Side-chain replacements in a minibinder against an Lrp/AsnC regulator

Target, an Lrp/AsnC family transcriptional regulator from Thermoprotei: MVDEKDLKILKILASNSRIPLTHLAHELRITDVAIKKRIKRLEEDGVIIRYTIVVDPEKIGYNSVAWIGINVEPGKIIAVAKKVSELSNVIFVALASGDHEVVAEVWARNNNELAKIIEAIGKIDGVTGVYPSIVLDIIKHRTGLPE

Starting minibinder, 94 residues: DDDDDDDDDDDDRRSLLRMNLRFSTDGSQVYLFIRVGRTFFFFRINRDGVSEDDLDELRDAFRKNFPDIDDRFFDKYLDFVESFINYFKRRFRQ

Folding the sequences together gives this model.
Amino acid sequence: MVDEKDLKILKILASNSRIPLTHLAHELRITDVAIKKRIKRLEEDGVIIRYTIVVDPEKIGYNSVAWIGINVEPGKIIAVAKKVSELSNVIFVALASGDHEVVAEVWARNNNELAKIIEAIGKIDGVTGVYPSIVLDIIKHRTGLPE
Amino acid sequence: DDDDDDDDDDDDRRSLLRMNLRFSTDGSQVYLFIRVGRTFFFFRINRDGVSEDDLDELRDAFRKNFPDIDDRFFDKYLDFVESFINYFKRRFRQ
Repeated sequence: MVDEKDLKILKILASNSRIPLTHLAHELRITDVAIKKRIKRLEEDGVIIRYTIVVDPEKIGYNSVAWIGINVEPGKIIAVAKKVSELSNVIFVALASGDHEVVAEVWARNNNELAKIIEAIGKIDGVTGVYPSIVLDIIKHRTGLPE
Repeated sequence: DDDDDDDDDDDDRRSLLRMNLRFSTDGSQVYLFIRVGRTFFFFRINRDGVSEDDLDELRDAFRKNFPDIDDRFFDKYLDFVESFINYFKRRFRQ
């Protein structure tokens, strides 16, 4: 169970994961040892899944970003989602309610590579339709936790 | 149920910008549907080309329906449409 101090740790790390542990310990008024123990537990419990960075895809050569809606015949949704998740250019997959059963985010270097990925998705057994939403601009990157 | 469906039939503005791909059962055909506002575009990849008139019409539809969106973004979308159609034309002719 995540307690109040754990939540504060998570919010601070989500905003600045390069914060020194001593600064974090001071903010929470506990020892460095206690901070390290809490972070290790959060990692082991799967609350912290991984540490990563937020990058602008275009600045590192990913010029074709898309959010793909995927419609799937009944009974095949989980299998399709798993196969989509195995494509290397796919960086996010979720089961969703609404117009599509599976949604995915794809980063490709160019439109031809994006088309290859969309073709691969469309050929997965059980896929009944593919609905690309071409990302035209990113207004807000994932940069923290709410509040 | 059926009344809800009938009510929803008039809401052709729910998704003003939409792209939909359908693959034939044997994988030999790809159909591309694009909606911009009240304008619809349909391409049968193995039979249809993308003409300059098609691109001009698509751009005009974008400008009409999204006048506050920078032309740079429409160009990006149009580049994708053209590249996408050309990719599948080459793919299915091999």

The site combined a target helix, spanning N111 to K123, with a strand and loop running from T128 to D137. The binder's first strand paired with the target backbone at V130, while its third helix laid aromatic side chains over target L114, A115, I118 and I134. All structures and outcomes here were computed, and none was confirmed by experiment. Each trial was built on and compared with the best design so far, called the template.

1. L21M replaced a strand leucine that touched target V130 and P132 and shared a backbone hydrogen bond with V130. The predicted hold on the target was neither tighter nor looser, and the template stayed. Methionine kept those contacts and reached target I118, suggesting room for a flexible aliphatic chain.

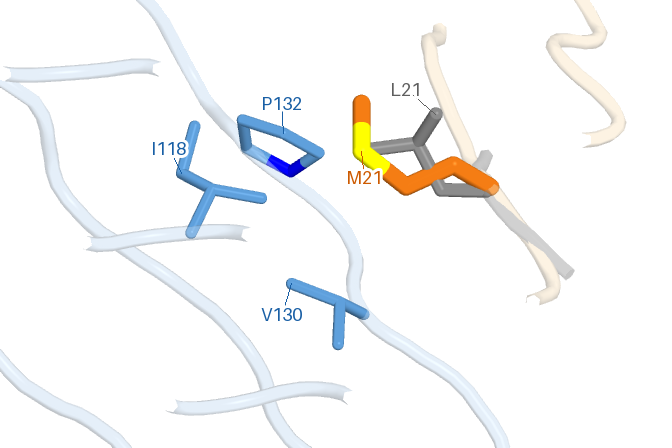
L21M, with the old side chain in gray, the new one in orange, and target I118, V130 and P132 in blue. Throughout, dashed lines are the polar contacts of just the one model drawn; some don't hold up in repeat predictions, and the text doesn't count them.

2. D26E lengthened a strand aspartate that had no stable contact with the target. It was predicted to enhance affinity and entered the template. The glutamate found no lasting partner either, so the contacts do not explain the gain.

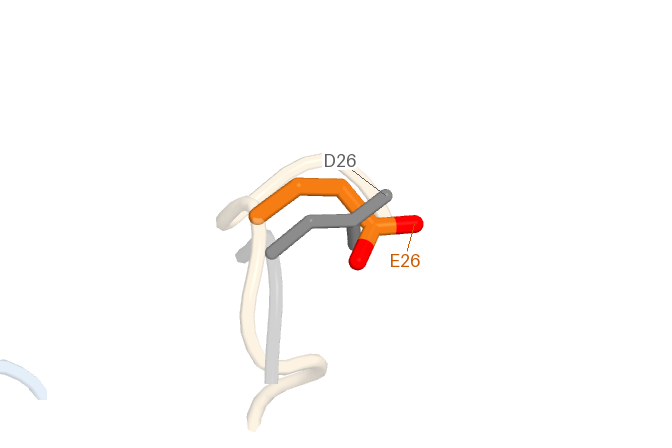
D26E, with no target residue near enough to draw.

3. M19T/F23Y/D79Q/Y87W altered both strand and helix. On the target, M19 had touched P132, F23 had met E119 and G122, D79 had grazed N111, and Y87 had covered A115 and K116 while hydrogen bonding to E119. Modelled binding became far looser, and the set was dropped. The binder could not be placed reliably; the larger aromatics may have crowded the target helix, but no single cause was isolated.

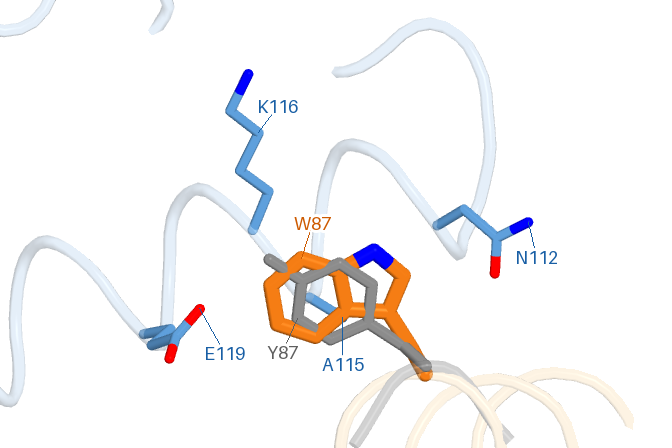
Y87W with target N112, A115, K116 and E119.

4. S83Y put a large ring where a helix serine had rested against target N111. The computed verdict was much worsened binding, so serine stayed. No dependable arrangement of the complex emerged, plausibly because the helices approached too closely here to admit tyrosine.

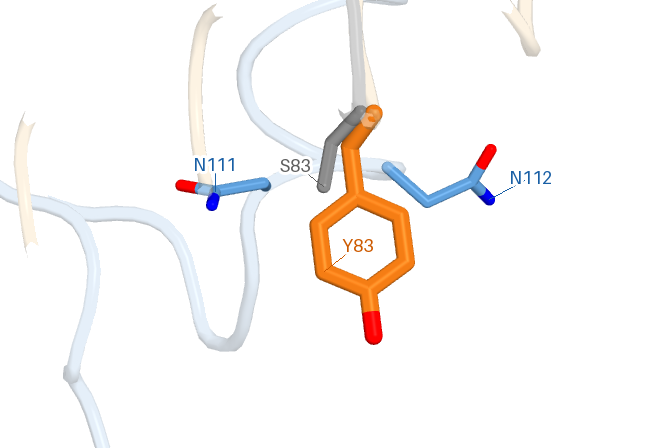
S83Y with target N111 and N112.

5. F84Y added a hydroxyl to a helix ring lying on target A115 and I118. The predicted hold loosened, and phenylalanine was retained. The binder's position became uncertain, perhaps reflecting the cost of burying a polar group against nonpolar side chains.

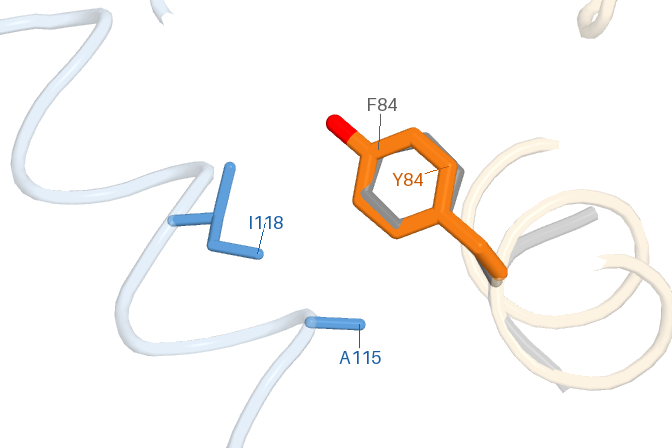
F84Y with target A115 and I118.

6. M19N exchanged the strand methionine touching target P132 for a shorter amide. It was predicted to reduce affinity and was not kept. Asparagine made no consistent contact, and binder L21 lost its packing against target V130, so methionine probably helped seat this end of the strand.

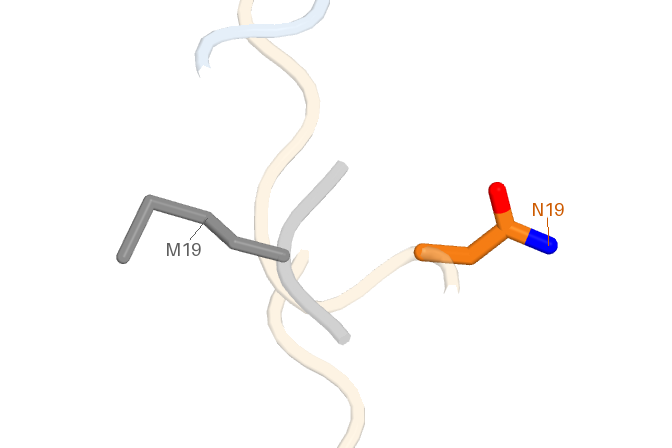
M19N, with the old binder laid onto the new pose and no target residue close enough to draw.

7. N20L/L21Y/R22E/F80V changed three consecutive strand residues and one in the helix. N20 had contacted target Y131, L21 had met V130 and P132, R22 had brushed T128, and F80 had sat among N111, L114, I118 and I134. The prediction showed far looser binding, leaving the template unchanged. No trustworthy placement remained. Crowding at 21 or a cavity at 80 could have contributed, though the effects were inseparable.

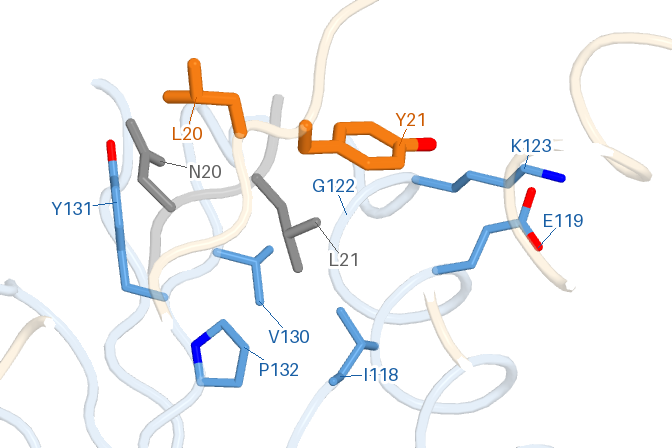
L21Y and N20L with target residues including I118, V130, Y131 and P132.

8. R18Y replaced a loop arginine that only skimmed target Y131. The computed verdict was steady binding, and arginine remained. The new tyrosine did lie against Y131, but this peripheral contact apparently added little.

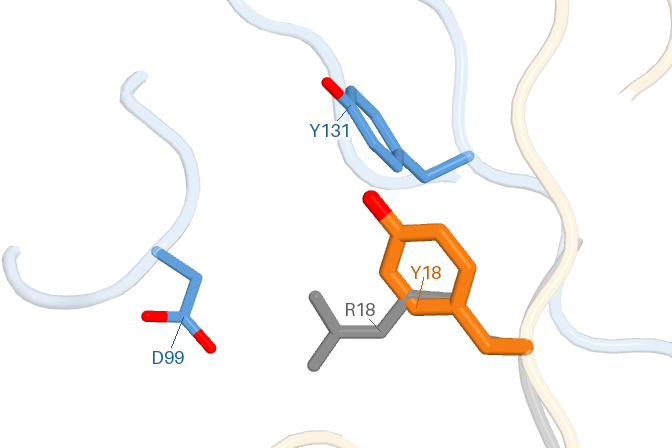
R18Y with target D99 and Y131.

9. Y77M removed a helix ring that leaned on target I134 and L136. The predicted hold became much tighter, and M77 joined the template. Methionine kept only the L136 contact, but its neighbours rearranged. Binder L21 traded target V130 for I118, F80 gained P132 while losing N111 and I118, and F84 gained L114. The slimmer, flexible chain probably let the hydrophobic face settle more comfortably.

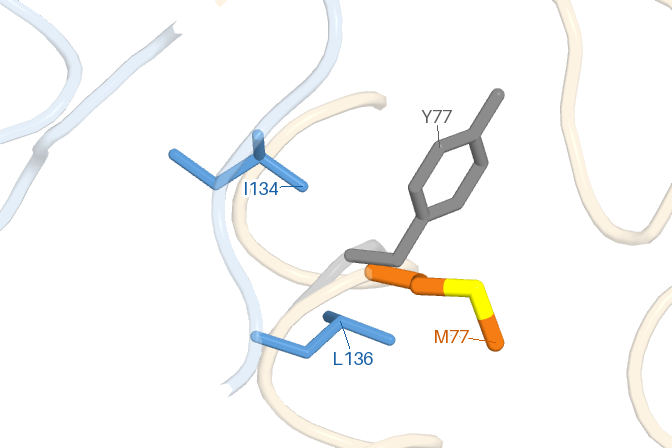
Y77M with target I134 and L136.

10. S24E/T25I/I69V/F73Y changed two strand residues and a loop residue without stable target contacts, along with helix F73, which lay against target L136 and D137. The set was predicted to enhance affinity and was carried forward whole. Y73 added a hydrogen bond to target D137, I25 reached K123, E24 grazed T128 and G129, and V69 stayed clear. The backbone bond to target V130 moved from binder L21 to F23, which also took over the I118 contact, and R22 succeeded N20 against target Y131. Either the new contacts or the shifted pairing may have helped.

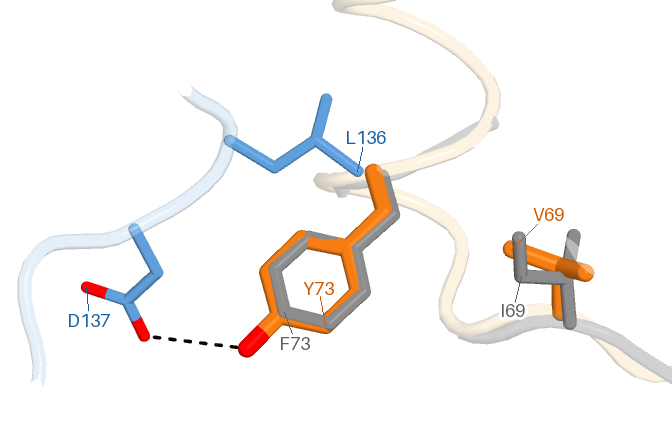
F73Y and I69V, with target L136 and D137.

11. L21H/F23N/F80L/Y87M involved much of the interface. L21 had touched target P132, F23 had met I118, E119 and V130, F80 had bridged the target helix and strand, and Y87 had engaged A115, K116 and E119. Modelled binding was far looser, and the template stood. The complex lost any well-defined geometry, plausibly through the combined loss of large rings and arrival of polar groups on a hydrophobic surface.

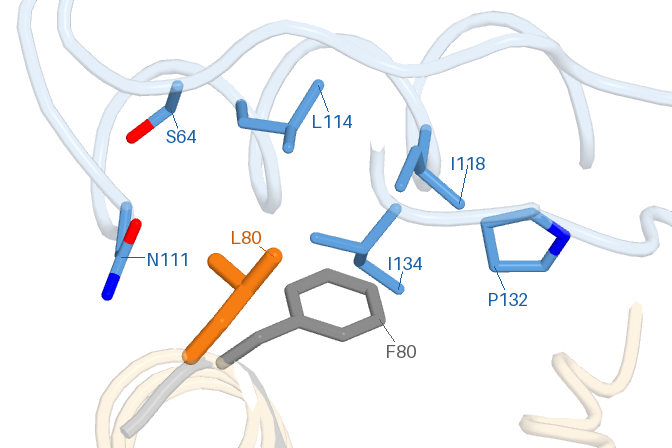
F80L with target residues including L114, I118, P132 and I134.

12. F92Y modified a helix residue with no regular partner on the target. Binding was computed to be steady, and the replacement was not adopted. Tyrosine touched and hydrogen bonded to target E119, while binder R90 lost its bond to target N112, so gain and loss may have cancelled.

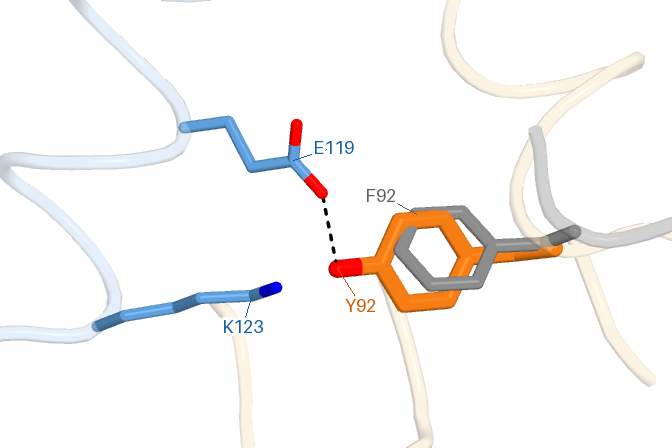
F92Y with target E119 and K123.

13. F23V shrank the strand residue contacting target I118, E119 and V130. The expected hold was about the same, and the template kept F23. Valine preserved only the backbone bond to V130, and binder F80 lost target I118. However, binder I25 picked up target E119 and G122, which may have compensated.

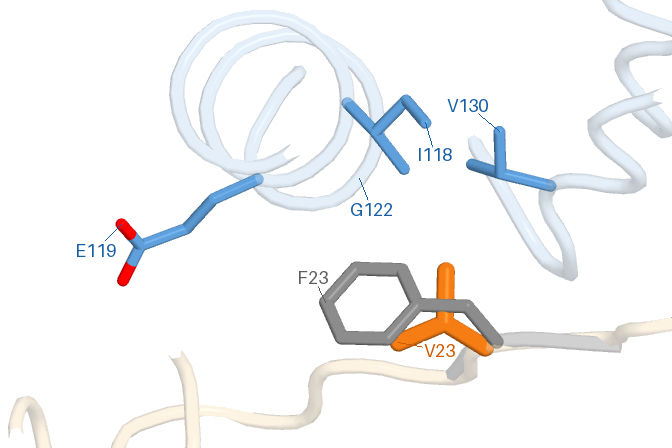
F23V with target I118, E119, G122 and V130.

14. L17Q/R22N/F23M/R90D replaced loop L17, which touched target L136, and F23, which lay on I118, E119 and V130, plus the arginines hydrogen bonded to target Y131 and N112. It was predicted to reduce affinity sharply and was discarded. Q17 and D90 made no lasting contacts, N22 touched Y131 without the hydrogen bond, and M23 kept I118 and the backbone bond. Binder I25 and F80 also lost target K123 and P132, respectively. The losses probably accumulated.

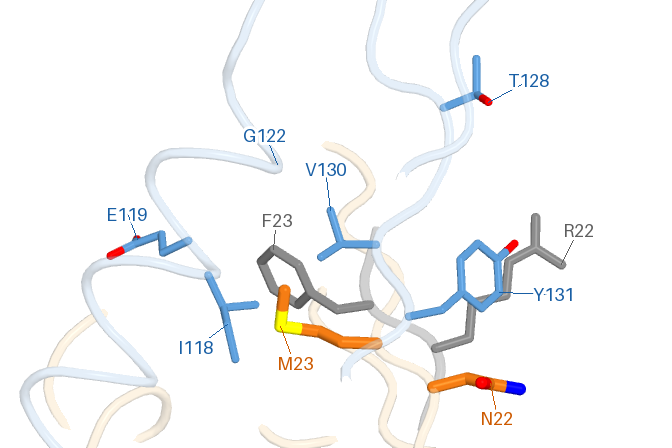
F23M and R22N with target residues including I118, E119, V130 and Y131.

15. M77F put a ring in place of the methionine against target L136. The model gave far looser binding, so methionine stayed. Phenylalanine scarcely reached L136, and binder L21 and F80 both came off target P132. Since tyrosine had also fared much worse than methionine, the rigid ring seemed a likelier problem than the hydroxyl.

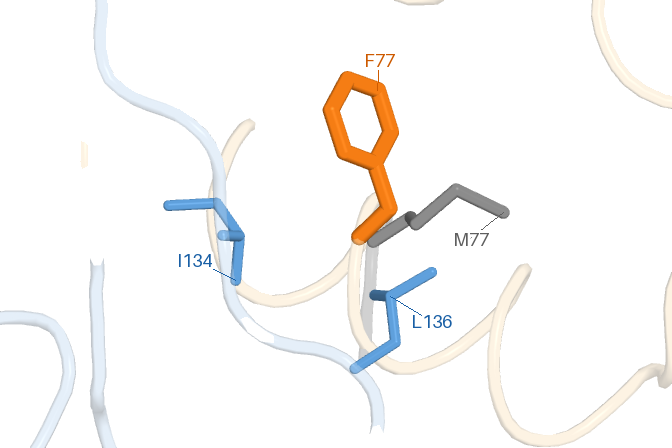
M77F with target I134 and L136.

16. R22P/M77V/F80N/R91H changed the binder residues that engaged, respectively, target Y131, L136, the patch around L114 and I134, and E119, the last through a salt bridge. The predicted verdict was greatly worsened binding, and nothing was carried forward. The binder had no reliable placement. Proline usually disrupts strands and asparagine suits hydrophobic patches poorly, but neither was tested alone.

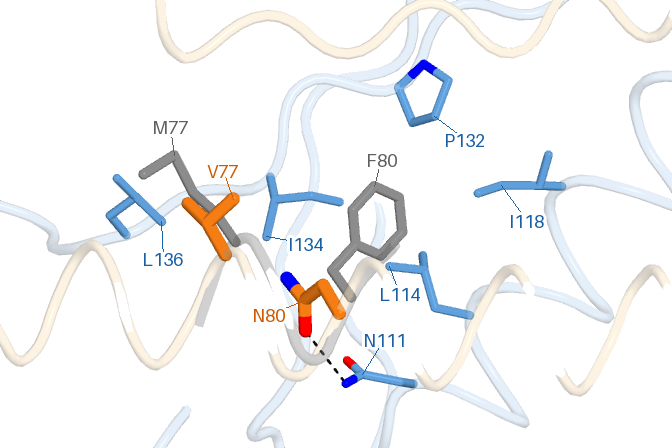
F80N and M77V with target residues including L114, I118, I134 and L136.

17. F23I substituted a branched aliphatic chain for the ring on target I118, E119 and V130. The computed hold was essentially unchanged, as was the template. Isoleucine kept the backbone bond and packing with V130, and binder I25 gained target E119 and G122, while F80 lost I118 and R91 lost its packing against E119. As with valine, the backbone pairing seemed to matter more than the ring.

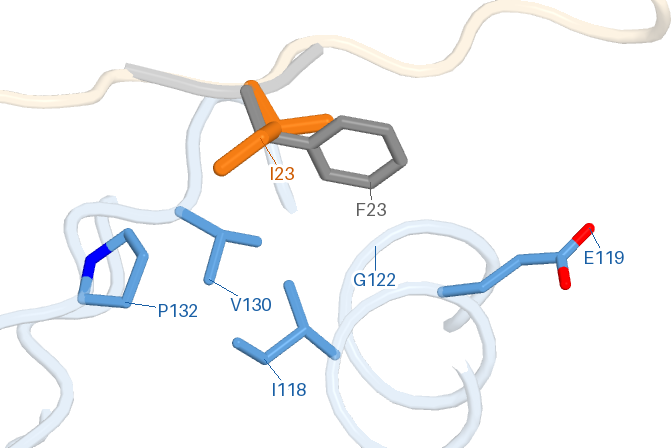
F23I with target I118, E119, G122, V130 and P132.

18. L21F enlarged the strand leucine resting on target P132. It was predicted to reduce affinity greatly, and leucine was retained. Phenylalanine still touched P132, but binder F80 no longer did, suggesting that the new ring displaced its neighbour.

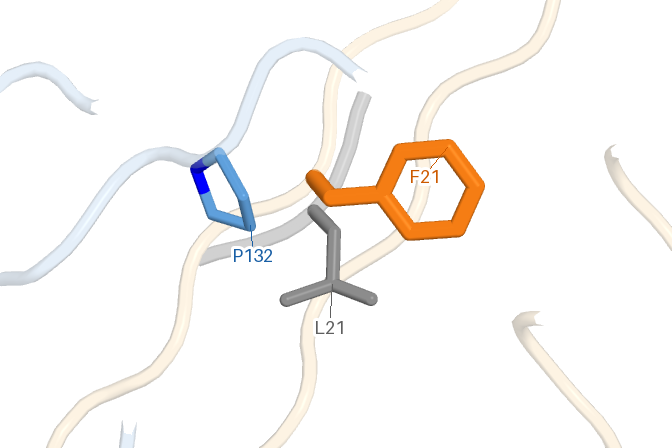
L21F with target P132.

The best design came from trial 10, carried S24E/T25I/D26E/I69V/F73Y/Y77M, and was predicted to bind far better than the start.

Final sequence: DDDDDDDDDDDDRRSLLRMNLRFEIEGSQVYLFIRVGRTFFFFRINRDGVSEDDLDELRDAFRKNFPDVDDRYFDKMLDFVESFINYFKRRFRQ

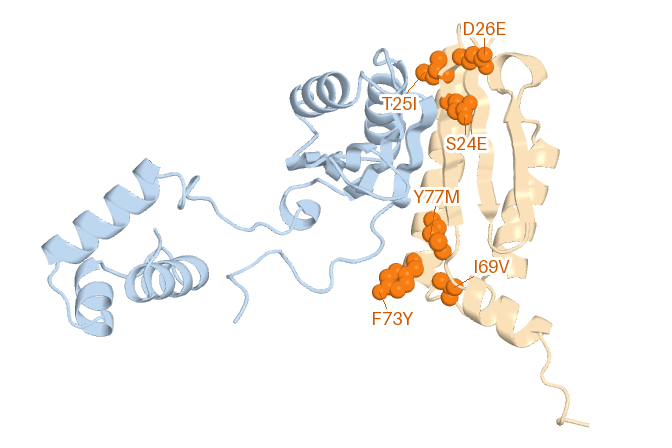
The final complex, with the target in pale blue, the binder in pale orange, and side chains that differ from the start as orange spheres.

For this target, the predictions favored a binder that paired a strand with the backbone of target V130 and covered the hydrophobic surface formed by L114, A115, I118, P132, I134 and L136. On the binder helix, that meant phenylalanines at 80 and 84, flexible methionine at 77 and a small residue at 83. On the strand, methionine was preferred to asparagine at 19, position 21 accepted leucine or methionine, and position 23 accepted phenylalanine, valine or isoleucine.

Around that core, the favored design made polar links from binder R22, Y73, K76 and R90 to target Y131, D137, E58 and N112, respectively, and from binder Y87 and R91 to target E119, although their individual worth was not isolated. The predictions argued against aromatic rings at binder positions 21, 77 and 83 and a hydroxyl on the ring at 84, and they gave no reward for extra peripheral contacts from tyrosine at 18 or 92.